The binder covers a surface of a bacterial nucleoside triphosphate pyrophosphatase made of two neighboring patches of loop and helix. One is largely acidic, with an arginine in its midst, and the other sets phenylalanines among aspartates and lysines. The binder is a helical protein of 90 residues. All structures and outcomes here come from computation, and none is measured in an experiment.

Target sequence: MDLVLASGSNARADMLTNAGVTFTICPADIDERAVEQNYLETGGAVEKLSALLAIEKAREVAKTYPDYLVIGSDQILECNGQKFDKAFDKEDAKDKLRFLKGKTHKLISGVAIVQNGEVLWQAQQEALLTMHDFDDEFLERYCAAAGDALTKSVGAYQLESAGIHLFEKIEGDYFTILGMPLLKLLKYLRDEQGLSL

Starting binder sequence: MSVAEKKVIYRVIQRQKFMSLLYKVFKILLKRAGITKKISRDEENEAISYLYGLAKEQQESKDELIEFFMSYKGKEEELADYLEELIKRR

The two are predicted to dock like this:
Amino acid sequence: MDLVLASGSNARADMLTNAGVTFTICPADIDERAVEQNYLETGGAVEKLSALLAIEKAREVAKTYPDYLVIGSDQILECNGQKFDKAFDKEDAKDKLRFLKGKTHKLISGVAIVQNGEVLWQAQQEALLTMHDFDDEFLERYCAAAGDALTKSVGAYQLESAGIHLFEKIEGDYFTILGMPLLKLLKYLRDEQGLSL
Amino acid sequence: MSVAEKKVIYRVIQRQKFMSLLYKVFKILLKRAGITKKISRDEENEAISYLYGLAKEQQESKDELIEFFMSYKGKEEELADYLEELIKRR
């Protein structure tokens, strides 16, 4: 089985490596903002955006690896109907966290398999994350601890690091939160593509 | 919901709309400069933040900044003209 992961994400690559899956890494070279803006401006549903971007990433890499099973993936954050982009600086990150505190937001992770230019399979899965209603003193201490996560990760957190301190409740699959619905992906590969360990 | 919470919500939503507008402007400016190389996500975000800062420097209040960006909704080429002129003044 020839697999390519169309992602530069260390978290996604680690998930597959730790699961004992053999694969090649080839990050997708697409203009994600352009794809996203066109989709949303034409009335596309926010909750389906991660599946669309997963497909588009896999299609791009499949041009280089047409005979491979190409894994595309993407993740979005949604709260109260609003999609959240990565913060552009620390002040923006603080305001986004002030929006999210005391609320439940969704992380929606999409995954797709493309081979020979055809989408063979896609899925998405969401997790519900509830932040406690922290005060500004806590927020300042969190921002000092979080470092680059404030601008490099959607929601201004990485759950596997200091970000865990933001949360009162987490409902859903850990791998979905880290960026890929791994259990659904492995089920497909096992059932439909002959993955064996 | 308090008045302060509503202001945070409004500010977050408006900033994302402004960043989306500035992303389109950045792509126009790249085309005008003849730049065809791939720009990393980090470089793109730095450029968009720089353009936002230029616009913000020209406004005397947060309300004026909001009105400024709202006046350019759907007018990406005109905003690119304006910001390009500001860049030239450096």

Each step edits the running best binder, initially the starting design, and is compared with it.

## Step 1: position 23

What does Y to F at position 23 do? Predicted binding is about the same, so the starting design stays. In the binder's first helix, Y23 hydrogen-bonds to target D31 and rests against target R33 and Q37. Phenylalanine gives up the bond but keeps the packing and adds target A34, suggesting that the hydroxyl is dispensable.

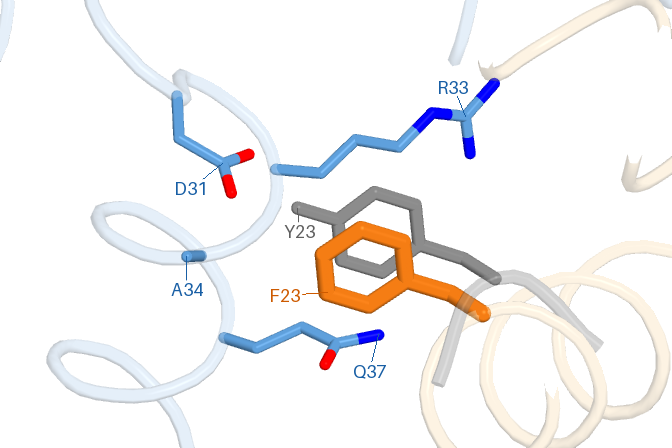
Y to F at position 23, with the old side chain gray, the new one orange and target D31, R33, A34 and Q37 blue. Each close-up shows one of several predicted models, with close polar atoms joined by dashes; the text counts only contacts that most of the models share.

## Step 2: position 18

How does F to I at position 18 fare? It gives a better predicted binder, which becomes the running best. Neither side chain makes lasting contact with the target from this first-helix position, so the contacts do not explain the gain.

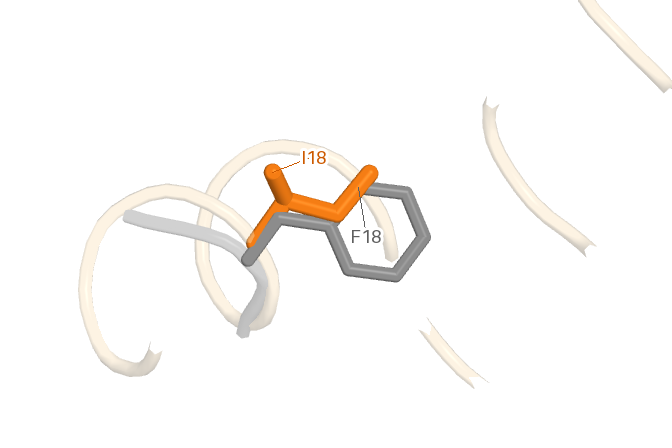
F to I at position 18, with no target residue near enough to draw.

## Step 3: positions 38 and 48

What follows from K to R at position 38 with I to L at position 48? The pair is computed to be favorable and is carried forward. In a binder loop, K38 simply lies against target D29. Arginine forms a salt bridge with D29, hydrogen-bonds to its backbone and extends over target I30 and D31. Its broad, charged tip plausibly suits this acidic loop, though the edits are not separated. Position 48, in the binder's second helix, only grazes the target before and after.

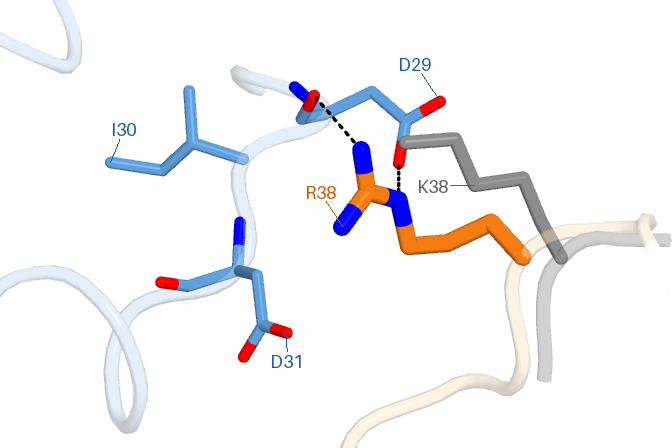
K to R at position 38 beside target D29, I30 and D31.

## Step 4: positions 8 and 11

What about V to H at position 8 with R to N at position 11? The result is a poorer predicted binder and is set aside. Early in the first helix, histidine keeps valine's packing against target D95 and R98, adding target F99 and a bond to the D95 backbone. The short, neutral asparagine loses arginine's salt bridge to D95, which may outweigh those additions.

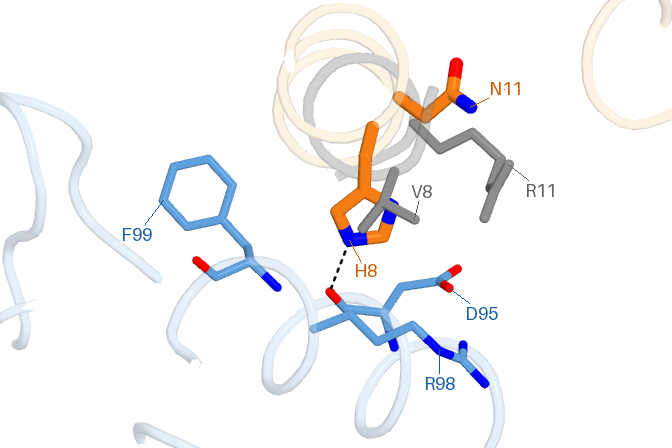
V to H at position 8 and R to N at position 11 near target D95, R98 and F99.

## Step 5: positions 16 and 38

How do Q to E at position 16 and R to K at position 38 act together? They are computed to be unfavorable, and neither stays. Binder Q16, in the first helix, hydrogen-bonds to target K96 and the backbone of target K83 and D85. Glutamate forms a salt bridge with K96 but loses the backbone bonds and brings negative charge near D85. Lysine trades the salt bridge to target D29 for one to target E60 and leaves target I30 and D31. Either edit could be responsible.

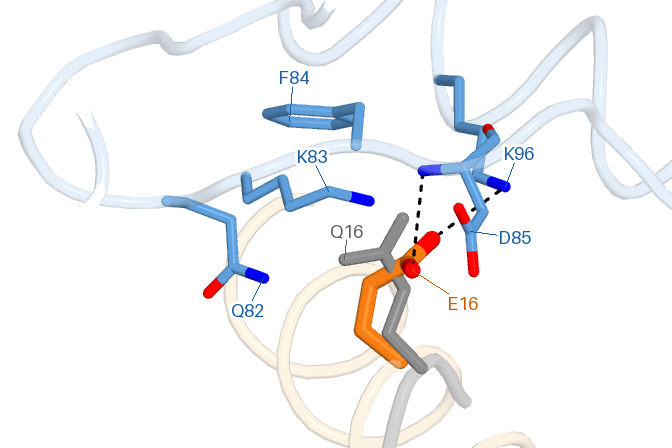
Q to E at position 16 among target Q82, K83, F84, D85 and K96.

## Step 6: positions 16 and 23

What comes of Q to M at position 16 with Y to H at position 23? This is a poorer predicted binder, so the running best stands. Methionine still sits against target F84 and K96 but lacks glutamine's hydrogen bonds. Histidine bonds to target Q37, whereas tyrosine bonds to target D31. The altered polar contacts may matter, but the cost cannot be assigned to one edit.

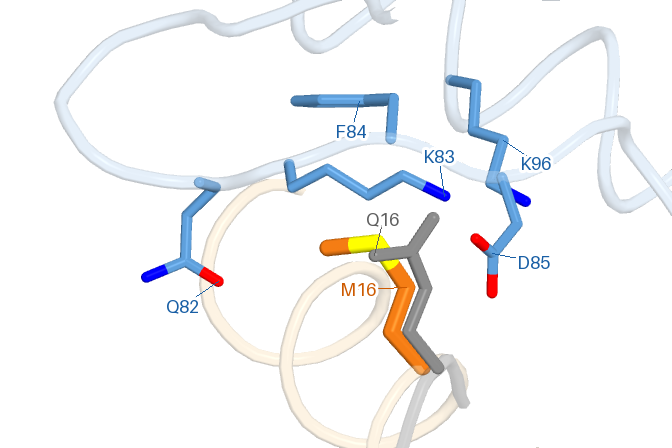
Q to M at position 16 among target Q82, K83, F84, D85 and K96.

## Step 7: position 16

What does Q to H at position 16 do alone? It is computed to be roughly neutral and is not adopted. Histidine only brushes target Q82, K83 and D85, while binder V8 gains contact with target F99. Glutamine's hydrogen bonds disappear at no clear cost, so they appear inessential.

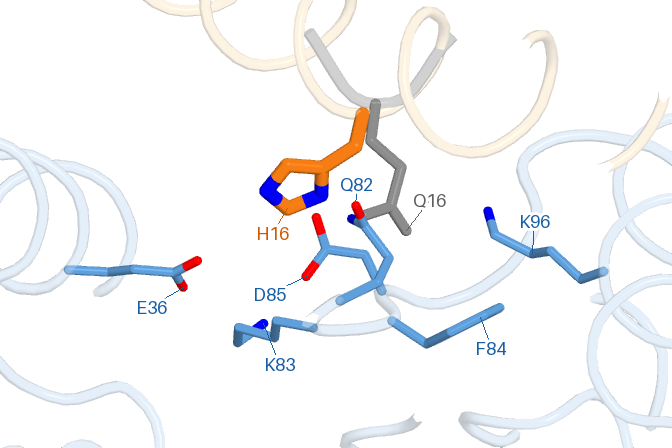
Q to H at position 16 with target E36, Q82, K83, F84, D85 and K96.

## Step 8: positions 2 and 38

Where does S to E at position 2 with R to K at position 38 lead? It yields a poorer predicted binder, and both edits are dropped. Position 2, at the binder's tip, has no stable target contact either way. Lysine retains only packing against target D29, so losing arginine's salt bridge, backbone bond and wider reach is the likelier cause.

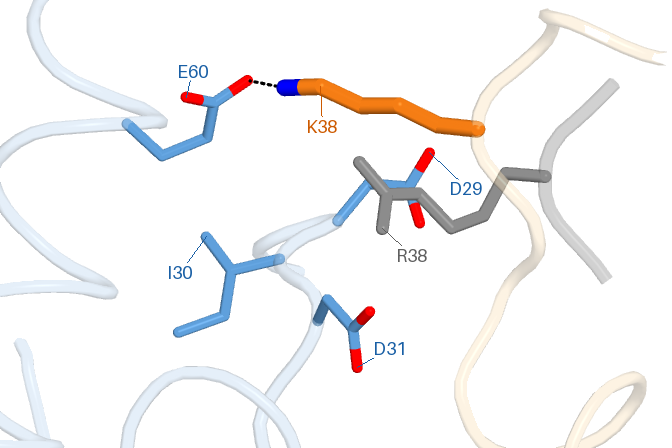
R to K at position 38 near target D29, I30, D31 and E60.

## Step 9: positions 16 and 48

What if Q to E at position 16 accompanies L to N at position 48? Predicted binding hardly changes, and the running best is retained. Glutamate again pairs with target K96 near the like charge of target D85, this time keeping the D85 backbone bond. Asparagine loses leucine's faint touch on target R33. That glutamate is tolerated here hints that the edit at position 38 matters more in step 5.

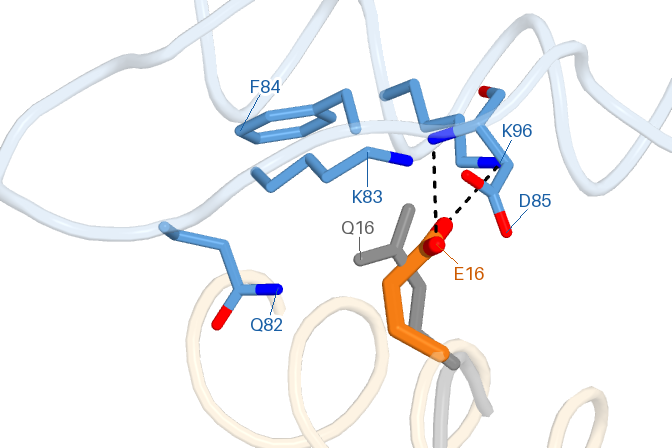
Q to E at position 16 beside target Q82, K83, F84, D85 and K96.

## Step 10: position 15

How does R to Q at position 15 turn out? The variant is neither a better nor a poorer predicted binder, so arginine stays. From the first helix, binder R15 lies against target F88 and forms salt bridges with target D92 and D95, while glutamine scarcely reaches F88 and D92. New contacts elsewhere, including binder S20 with target Q37, may compensate.

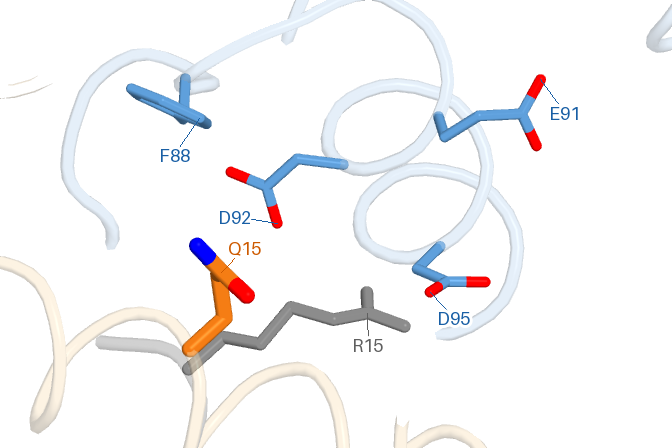
R to Q at position 15 near target F88, E91, D92 and D95.

## Step 11: positions 11 and 27

What is the effect of R to N at position 11 with K to N at position 27? The combination is computed to be unfavorable and is discarded. These first-helix positions lose their salt bridges to target D95 and D31 respectively, and neither asparagine finds a stable partner. With step 4, this suggests that positive charge at position 11 is useful, although that edit never appears alone.

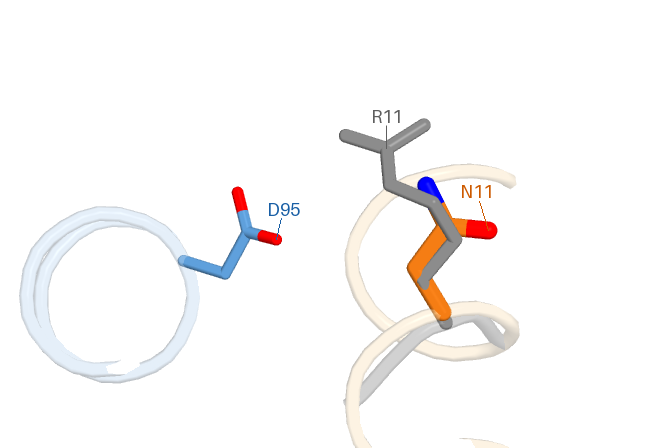
R to N at position 11 near target D95.

## Step 12: positions 12 and 38

What happens with V to Y at position 12 and R to V at position 38? They make a poorer predicted binder and are not kept. Binder V12, in the first helix, nestles among target F84, D95, K96 and F99. Tyrosine loses the D95 contact, and binder R11 and R15 lose their salt bridges to that aspartate, perhaps because the bulky ring shifts the helix. Valine at 38 touches target D29 and I30 but cannot replace arginine's polar bonds. Both edits may contribute.

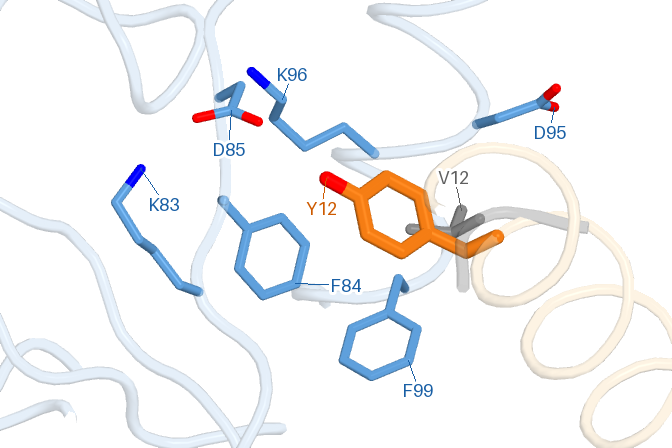
V to Y at position 12 among target K83, F84, D85, D95, K96 and F99.

## Step 13: positions 13 and 15

How do I to M at position 13 and R to K at position 15 fare? The design is a far poorer predicted binder, leaving the running best unchanged. In the first helix, methionine settles against target F99, which isoleucine only skims. Lysine keeps the salt bridges to target D92 and D95 but leaves target F88. Binder R11 also parts from D95, and binder Q16 from target K96. Since step 10 tolerates losing arginine, this wider disturbance may explain more than the F88 contact does.

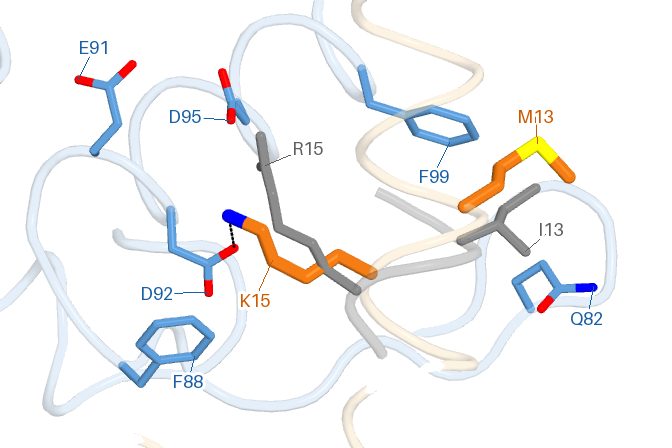
I to M at position 13 and R to K at position 15 with target Q82, F88, D92, D95 and F99.

## Step 14: positions 16 and 45

What results from Q to S at position 16 with N to D at position 45? The pair is computed to be strongly favorable and gives the new running best. In the binder's second helix, aspartate replaces a hydrogen bond to target R33 with salt bridges to target R33 and K86, linking the two patches. The small serine exchanges glutamine's contacts for a hydrogen bond to target Q82, and binder I18 now meets target F88. Charge pairing and a closer fit are both plausible reasons, as neither edit is tested alone.

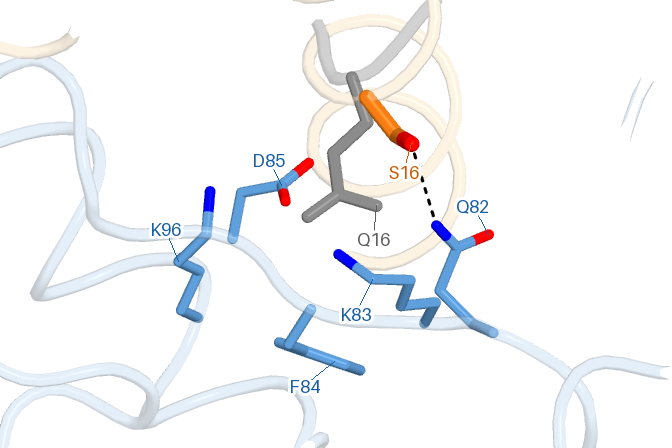
Q to S at position 16 among target Q82, K83, F84, D85 and K96.

## Step 15: positions 49 and 52

What do S to Y at position 49 and Y to H at position 52 bring? They produce a much poorer predicted binder and are left out. Both second-helix positions still touch target F88, but serine's hydrogen bond to its backbone is lost, as is the salt bridge from binder D45 to target K86. A large ring at 49 may crowd this target loop, though the smaller, more polar ring at 52 could also matter.

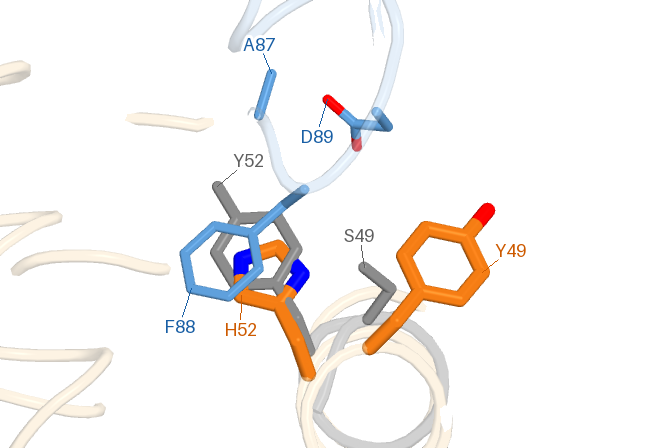
S to Y at position 49 and Y to H at position 52 beside target A87, F88 and D89.

## The overall best design

The best predicted binder comes from step 14 and is computed to be far better than the start. It carries Q to S at position 16, F to I at 18, K to R at 38, N to D at 45 and I to L at 48.

Final binder sequence: MSVAEKKVIYRVIQRSKIMSLLYKVFKILLKRAGITKRISRDEEDEALSYLYGLAKEQQESKDELIEFFMSYKGKEEELADYLEELIKRR

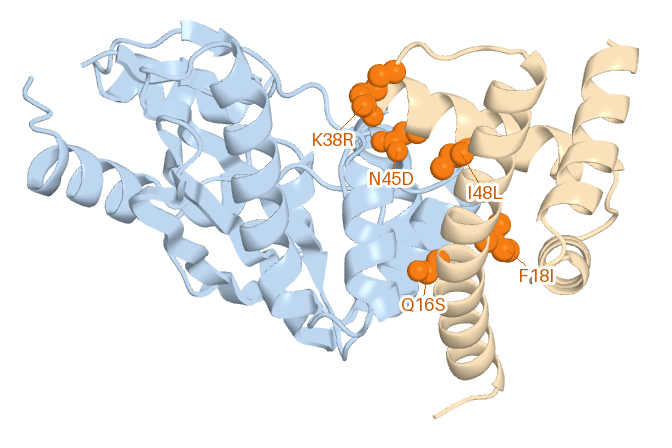
The whole final complex, with the target pale blue, the binder pale orange and side chains that differ from the start as orange spheres.

The predictions favor a binder that matches the target's charges: arginine at 38 for target D29, long basic side chains at 11 and 27 for target D95 and D31, and aspartate at 45 between target R33 and K86, accompanied by a small serine at 16. These preferences are inferred from paired edits.

The favored design also covers the target's aromatic rings. Binder V8, I9 and V12 meet target F99, while binder R15, I18, M19, L22, S49 and Y52 surround target F88. Phenylalanine at 23 and glutamine at 15 are each tolerated. The predictions discourage combinations that remove arginine from 11 or 38, put a bulky ring at 12 or 49, pair methionine at 16 with histidine at 23, or pair methionine at 13 with lysine at 15.